Client: The target is a bacterial methylated-DNA-[protein]-cysteine S-methyltransferase DNA binding domain-containing protein, with this sequence: MKDLIEEIPKTMEKFMGCAGKMVKPSPNTVADLIANIHSGELATITQLRAQLANDFEVQTACPAAIMKSLVILSKSNPDAPYWRVIKNKGELIAKFPGGLLQHAQLLENEGLKIDPNKKTPVVIDFKSKLSTAFS

The starting nanobody, numbered sequentially along its chain, is: QVQLVESGGGLVQPGRSLRLSCAASGYISDLIVRAWYRQAPGKQRELVASIGSEDKTNYADSVKGRFTISRDNGKNTVYLQMNSLKPEDTAVYYCNVGKRNYWGQGTQVTVSS

Structure prediction before any mutation:
């Protein structure tokens, strides 16, 4: 799988919030990107999208392609810290191996606290844990 | 993590040339932008040249026509050919990948008679 730069379809411009080009990142590109998230730190999908847009000099990154690559990495490259990626409001990601329970365990092993009282578990105080490696 | 090592700097006379190299270790997508920046003492770091997807290049006005950014076929090395060097080109030169906020030691270029 390789990185792809594509025009944003007219039908998706409202959802993406822009017109122009987007990148669909490969698993290797996502692995390189998330390698910069250290133990005890997190990154949101929005942060990854912004960095990929900058890296490729395009207007945005496809969120579905990022998720697909993360899921591929979770199975094919266990050294890539896919579990340090969270959704934009701090929610854990059910698509990772072992589901929400395993995602929570991996984060707790790194000193993060999970709030179980939400429909989807969230990292407590997640904004204070966001990586500063991204622009 | 990608690590970047700049080399090729030195002390040269005005009007001479130098070629800077930036070797990267680790994976870097062929489509991600590579750039050279420079920082003179007491100045802000400034973009010198960039090369992006399909080898699209951009140059700072102060170096246009004198400097050329390029990359090898393997795309793990980026170069800056610096011709007709002037004293105002004196700086530490840094390479960067993906406009990321981490920098190496750089390579010193000094243009002096």
């Amino acid at each position: 799988m390789k990185d792809l730069i594509e025009e944003i379809p007219k039908t998706m411009e409202k959802f993406m919030g822009c017109a122009g080009k987007m990148v669909k990142p490969s698993p290797n590109t996502v692995a390189d990107l998330i390698a910069n998230i250290h133990s005890g730190e997190l990154a949101t999908i929005t942060q990854l999208r912004a960095q990929l847009a900058n890296d490729f000099e395009v207007q945005t990154a496809c969120p579905a392609a990022i998720m697909k690559s993360l899921v591929i990495l979770s199975k094919s490259n266990p050294d890539a810290p896919y579990w340090r990626v969270i959704k934009n409001k701090g929610e854990l990601i059910a698509k990772f191996p072992g589901g929400l329970l395993q995602h929570a365990q991996l984060l707790e092993n790194e000193g993060l606290k999970i709030d179980p009282n939400k429909k989807t578990p969230v990292v407590i105080d997640f904004k204070s844990k966001l990586s500063t490696a991204f622009s | 993590q990608v690590q970047l090592v700049e080399s090729g700097g030195g002390l040269v006379q005005p009007g001479r040339s130098l070629r800077l190299s930036c070797a990267a270790s680790g994976y870097i997508s062929d489509l991600i932008v590579r750039a050279w920046y420079r920082q003179a003492p007491g100045k802000q770091r400034e973009l010198v040249a960039s090369i992006g997807s399909e080898d699209k290049t951009n140059y700072a006005d102060s170096v246009k026509g004198r400097f050329t950014i390029s990359r090898d076929n393997g795309k793990n090395t980026v170069y800056l050919q610096m011709n007709s060097l002037k004293p105002e080109d004196t700086a530490v030169y840094y390479c960067n990948v993906g406009k990321r906020n981490y920098w190496g030691q750089g390579t010193q270029v000094t243009v002096s008679s």

Consultant: All structures and binding effects here are computed, not measured in a laboratory.

Client: What happens with the binder's Arg100 to Gln, in CDR3?

Consultant: Arg100 forms salt bridges with the target's Asp32 and Asp55, both on helices. The mutant is predicted to bind worse. Gln100 holds no steady contact, probably because a shorter, neutral side chain cannot pair with those acids. The binder's Tyr102 gains a hydrogen bond to target Asp32, but its Gly98 loses one to target Gln51. The starting design remains the incumbent.

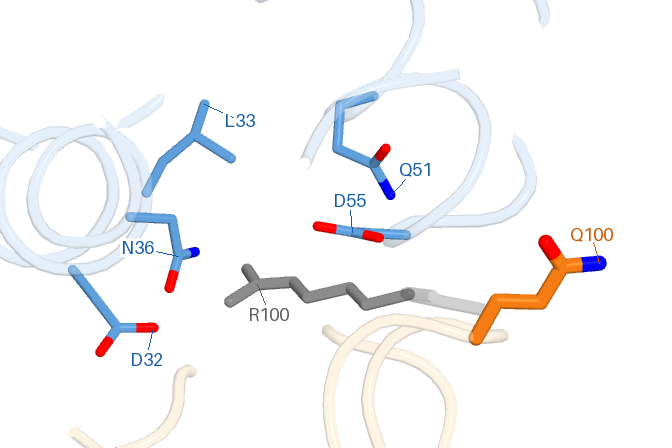
Arg100 to Gln near target Asp32 and Asp55, with the old side chain gray, the new one orange and target residues blue. These views use one predicted model apiece and draw its polar contacts as dashes; the text follows the consensus of the predictions, so the two can differ.

Client: And Ile32 to Tyr, in CDR1?

Consultant: The binder's Ile32 rests against target Asp55 and Phe56. Predicted binding is worse with tyrosine. The ring reaches the same residues, but the nanobody shifts, and despite some new packing, the backbone hydrogen bonds from its Val33 and Gly98 to target Asp55 and Gln51 disappear. The ring seems too bulky for the original fit.

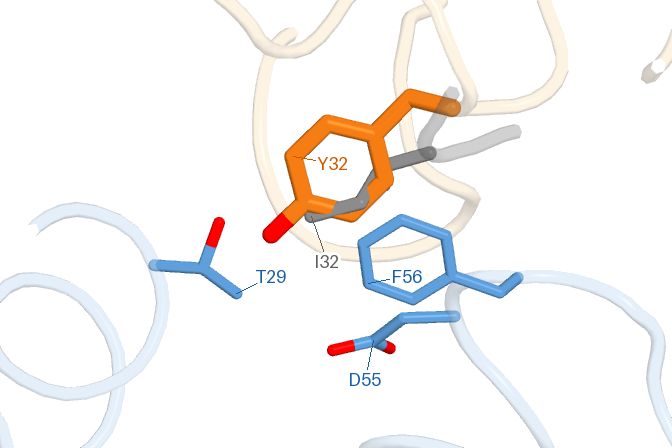
Ile32 to Tyr, with target Thr29, Asp55 and Phe56.

Client: What about Ile32 to Lys?

Consultant: This replaces the same hydrophobic contact with target Asp55 and Phe56, and the mutant is predicted to bind much worse. No reliable bound arrangement emerges. Although an acid is nearby, the site probably needs a compact nonpolar group against the phenylalanine.

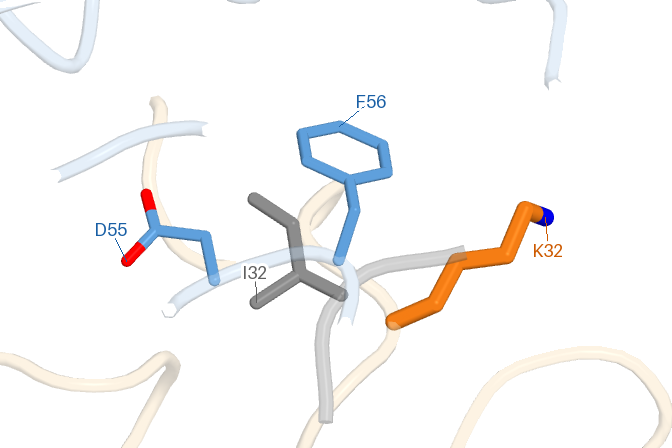
Ile32 to Lys, laid onto the incumbent's pose beside target Asp55 and Phe56.

Client: How does Gly98 to Asp fare?

Consultant: Gly98, in CDR3, hydrogen-bonds through its backbone to target Gln51. The mutant is expected to bind far worse, and its placement on the target is uncertain. Aspartate may crowd a tight spot while bringing negative charge toward an acidic surface.

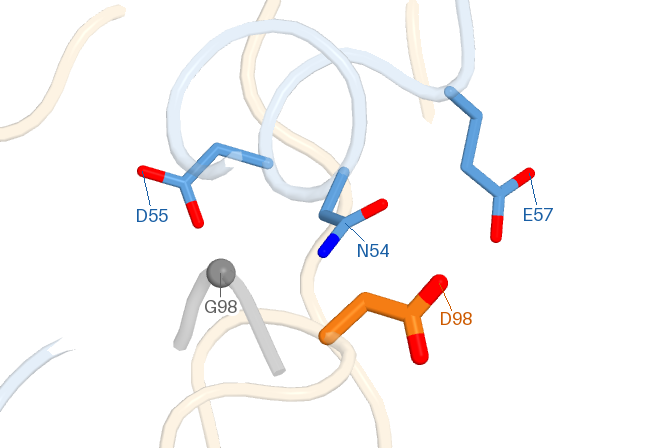
Gly98 to Asp, with target Asn54, Asp55 and Glu57.

Client: Suppose we change Arg100 to Tyr?

Consultant: That gives up the arginine's salt bridges to target Asp32 and Asp55. The prediction is much worse binding, with no dependable pose. Like glutamine, tyrosine can donate a hydrogen bond but lacks the positive charge those acids appear to favor.

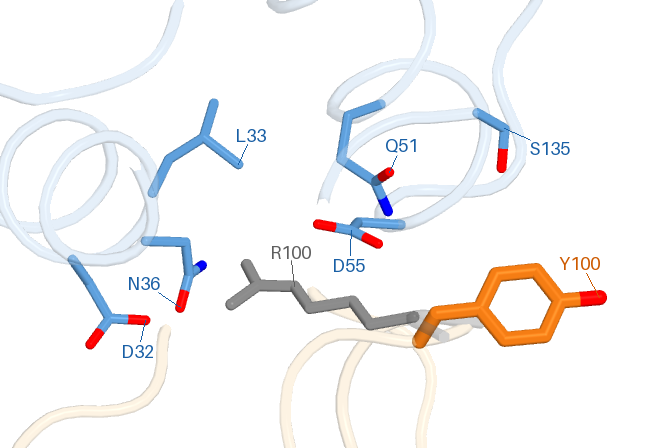
Arg100 to Tyr, with target Asp32, Asn36, Gln51 and Asp55.

Client: What about Ser53 to Met together with Tyr102 to Leu?

Consultant: Ser53, in CDR2, only grazes target Ile5, and Tyr102, in CDR3, only grazes target Asn36. This mutant is predicted to bind much better and becomes the incumbent. Met53 lies against target Ile5 and Phe56, while Leu102 meets target Asn36 and Ala133. The binder's Asn101 also gains a backbone-to-backbone hydrogen bond with that alanine. Two marginal contacts become real packing, which likely outweighs some lost CDR1 contacts, though this mutant alone cannot divide the credit.

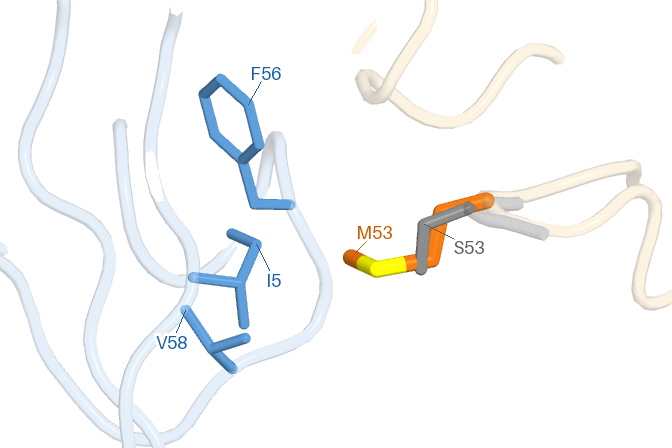
Ser53 to Met, with target Ile5, Phe56 and Val58.

Client: With those carried forward, what do Val33 to Arg and Lys56 to Ile do?

Consultant: The binder's Val33, in CDR1, pairs its backbone with that of target Asp55 and packs against Glu57. Its Lys56, in CDR2, has no lasting contact. Modelled binding is far worse. Arg33 makes a salt bridge to target Glu57, and Ile56 stays unengaged, but the backbone bonds to target Asp55 and Gln51 are gone. The new charge pair may not repay their loss, although either mutation could contribute.

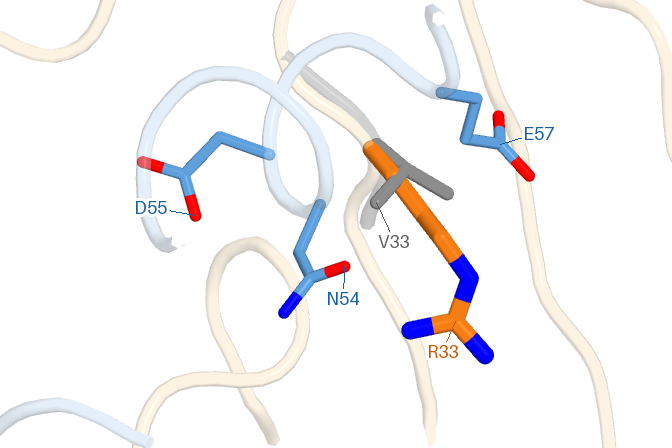
Val33 to Arg, with target Asn54, Asp55 and Glu57.

Client: And Leu31 to Glu with Lys99 to Arg?

Consultant: In the incumbent, CDR1's Leu31 leans on target Phe56, and CDR3's Lys99 forms a salt bridge with target Glu57. The pair is predicted to bind much worse, leaving no trustworthy pose. An acid beside an aromatic ring on an acidic surface is a plausible cause, but the arginine cannot be cleared.

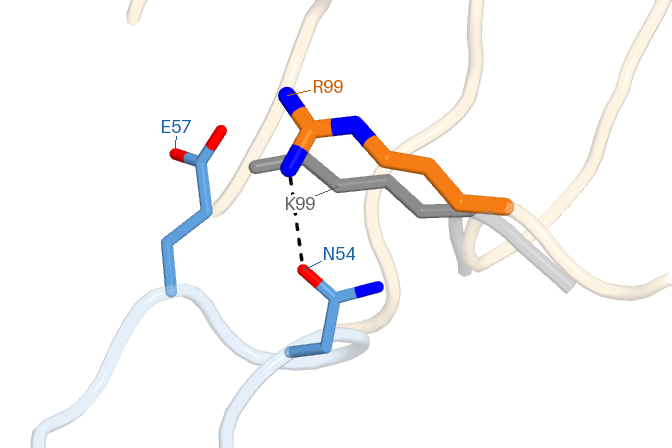
Lys99 to Arg, with target Asn54 and Glu57.

Client: What if Lys99 to Arg comes with Leu102 to Tyr?

Consultant: Lys99 pairs with target Glu57, and Leu102 sits against target Asn36 and Ala133. This combination is expected to bind far worse. Arg99 keeps the salt bridge, but Tyr102 reaches only the asparagine, and the binder's Met53 loses target Phe56. Tyrosine may fit less well than leucine, though its effect is not separated from arginine's.

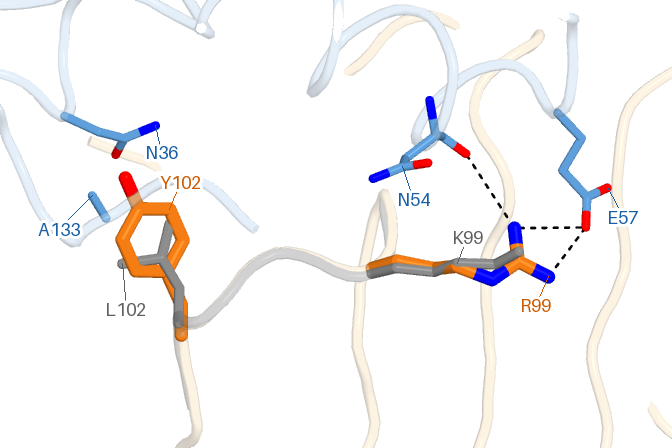
Lys99 to Arg and Leu102 to Tyr, with target Asn36, Glu57 and Ala133.

Client: How about Tyr27 to Ile?

Consultant: Tyr27, in CDR1, lies against Asn28 on a target helix. Predicted binding becomes much worse. Ile27 loses that contact and merely brushes target Asp32, suggesting that the ring's reach and flat face matter here.

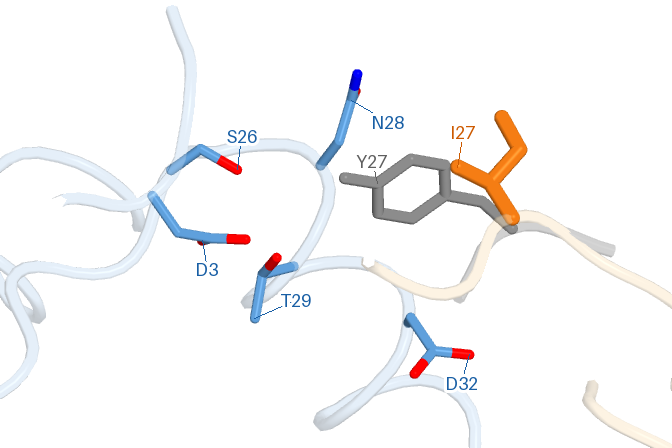
Tyr27 to Ile, with target Asn28, Thr29 and Asp32.

Client: What comes of Ile32 to Asn plus Gly98 to Ala?

Consultant: The binder's Ile32 covers target Asp55 and Phe56, while its Gly98 bonds to target Gln51. The mutant is predicted to bind far worse, and no convincing complex forms. Asparagine makes a hydrophobic contact polar, and alanine adds a methyl where room may be scarce. Either could be responsible.

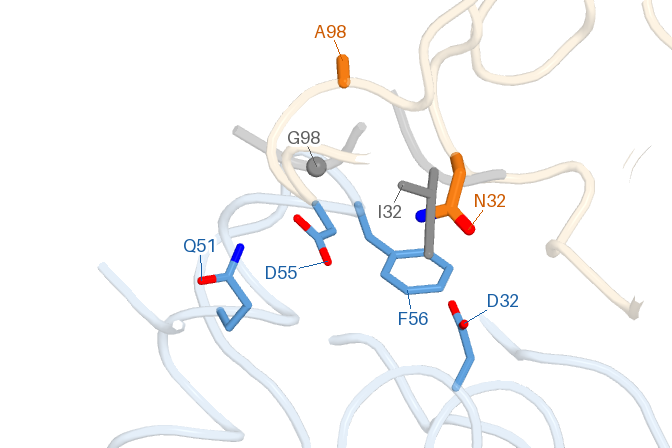
Ile32 to Asn and Gly98 to Ala, with target Gln51, Asp55 and Phe56.

Client: And Met53 to Ser on its own?

Consultant: Met53 spans target Ile5, on a strand, and Phe56, on a helix. With serine restored, the design is expected to bind much worse. Ser53 makes no stable contact, presumably being too short and polar for this hydrophobic patch. Because Leu102 stays in place, this shows that methionine itself matters to the incumbent's predicted binding.

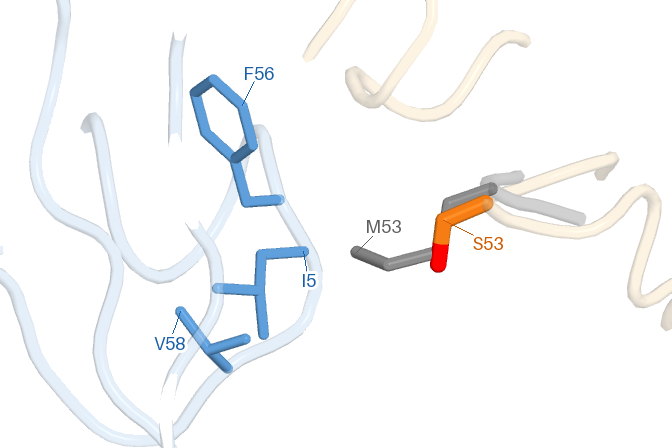
Met53 to Ser, with target Ile5, Phe56 and Val58.

Client: What does Asn101 to Met do?

Consultant: Asn101, in CDR3, grips the target's C-terminal tail. It hydrogen-bonds to the backbone of Thr132, pairs backbone to backbone with Ala133, and packs on that alanine. The prediction is far worse binding, without a well-defined pose. Methionine lacks the side-chain amide, which probably helps hold the tail in position.

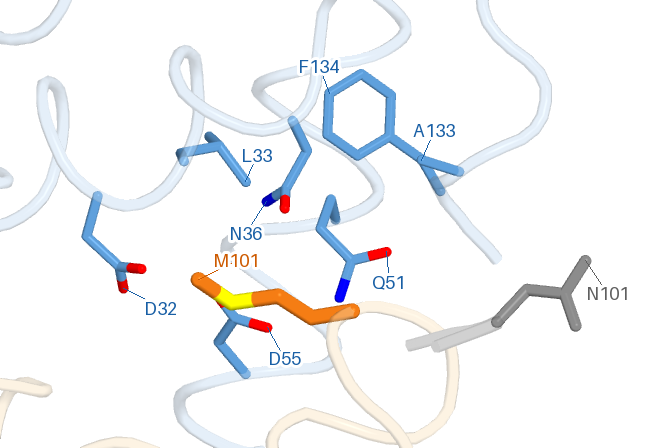
Asn101 to Met, laid onto the incumbent's pose near target Asn36, Ala133 and Phe134.

Client: How does Leu31 to Phe turn out?

Consultant: Leu31 touches target Phe56, and the mutant is predicted to bind much worse. Phe31 keeps that contact and adds target Asp3, but the binder's Met53 no longer reaches Phe56. The larger ring may disturb how the two binder side chains share that residue.

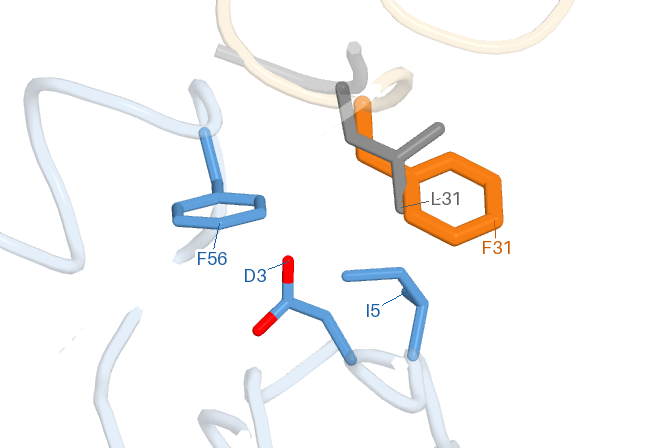
Leu31 to Phe, with target Asp3, Ile5 and Phe56.

Client: What about Gly52 to Phe alongside Met53 to Leu?

Consultant: Gly52, in CDR2, makes only glancing contact with target Glu57, while Met53 covers target Ile5 and Phe56. Computed binding is far worse, and the pose is unresolved. A ring may not fit where glycine sat, or branched leucine may lack methionine's reach; the two effects cannot be told apart.

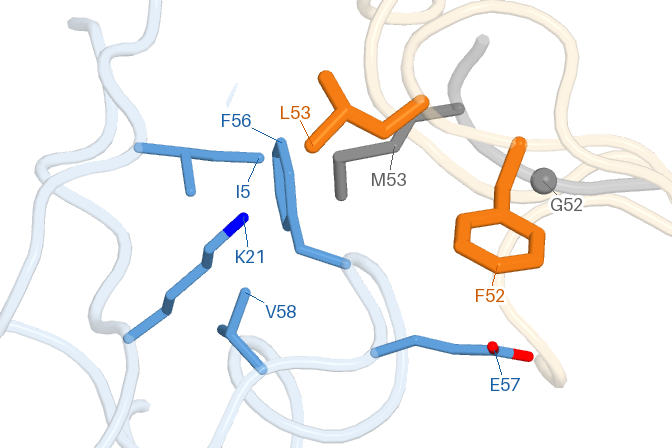
Gly52 to Phe and Met53 to Leu, with target Ile5, Phe56 and Glu57.

Client: And Leu31 to Met with Arg100 to Lys?

Consultant: Leu31 contacts target Phe56, and Arg100 bridges target Asp32 and Asp55. This mutant is predicted to bind much worse, with no credible placement. Both changes are conservative, so shape may matter as well as chemical class. Lysine keeps the charge but lacks arginine's broad guanidinium group for engaging both acids, though methionine could also be at fault.

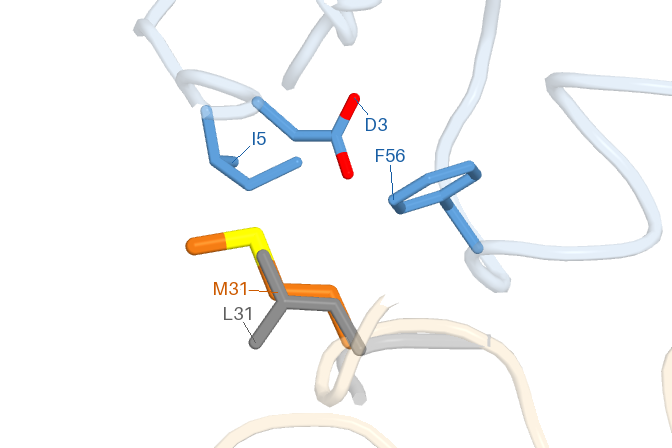
Leu31 to Met, with target Asp3, Ile5 and Phe56.

Client: What happens with Val33 to Ser?

Consultant: The binder's Val33 supplies the backbone bond to target Asp55 and packs against Glu57. The mutant is expected to bind far worse. Ser33 hydrogen-bonds to Glu57, and CDR1 gains contacts elsewhere, but the backbone bonds to target Asp55 and Gln51 vanish. So do the binder's Met53 contact with target Phe56 and its Asn101 bond to target Thr132. As arginine also suggested, valine may keep the backbone aligned in a way these polar replacements do not.

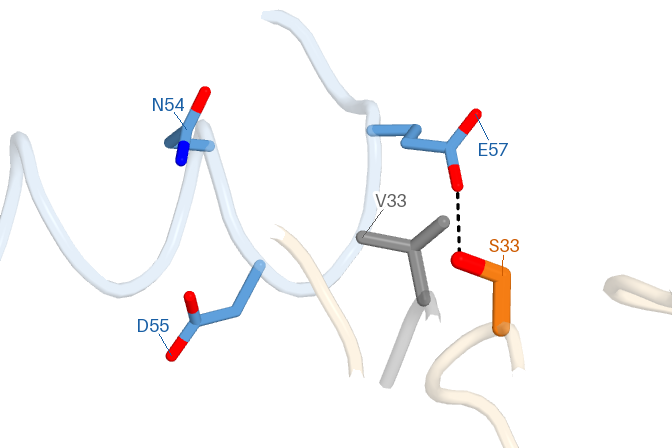
Val33 to Ser, with target Asn54, Asp55 and Glu57.

Client: And Leu102 to Ile?

Consultant: Leu102 packs against target Asn36 and Ala133. The mutant is predicted to bind better and becomes the incumbent. Ile102 touches the same residues, so the contacts do not explain the gain; its different branching may simply fit more snugly.

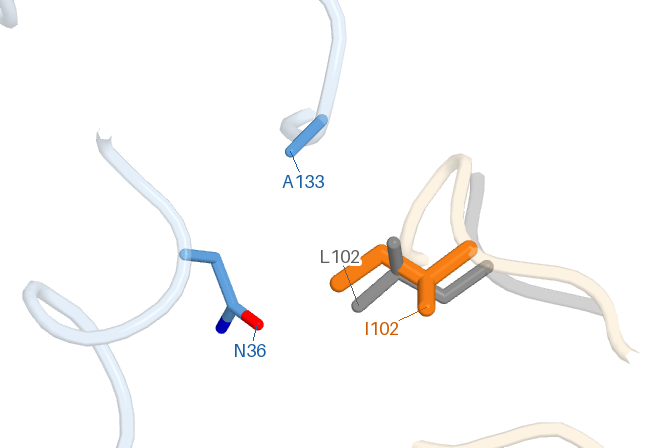
Leu102 to Ile, with target Asn36 and Ala133.

Client: Which design is best overall?

Consultant: The one carrying Ser53 to Met and Tyr102 to Ile. It is predicted to bind much better than the start, with a confidently modelled interface. Its sequence is: QVQLVESGGGLVQPGRSLRLSCAASGYISDLIVRAWYRQAPGKQRELVASIGMEDKTNYADSVKGRFTISRDNGKNTVYLQMNSLKPEDTAVYYCNVGKRNIWGQGTQVTVSS

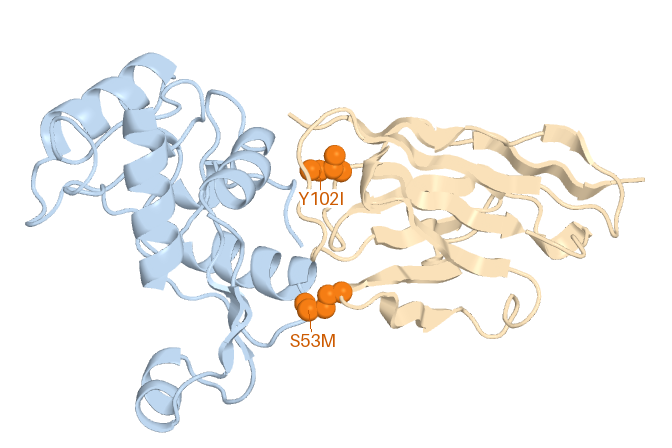
The final complex, with the target pale blue, the binder pale orange and side chains that differ from the start as orange spheres.

Client: So what does this target want from a binder?

Consultant: The predictions favor a closely fitted hydrophobic cluster around target Phe56, made by the binder's Leu31, Ile32 and Met53, with methionine also covering target Ile5. They favor arginine at binder position 100, facing target Asp32 and Asp55, and the binder's Val33 and Gly98 for backbone bonds to target Asp55 and Gln51. The target's tail is best met by Asn101 and a branched aliphatic residue at 102, preferably isoleucine, which also touches target Asn36. The binder's Tyr27 rests on target Asn28, and its Ser29, never varied, keeps a hydrogen bond to target Asp3.

The predictions argue against aromatic rings at binder positions 31 and 32, charged or polar groups in the hydrophobic cluster, added bulk at 98 and loss of the positive charge at 100. They also disfavor gaining a polar contact with target Glu57 at the expense of the backbone hydrogen bonds.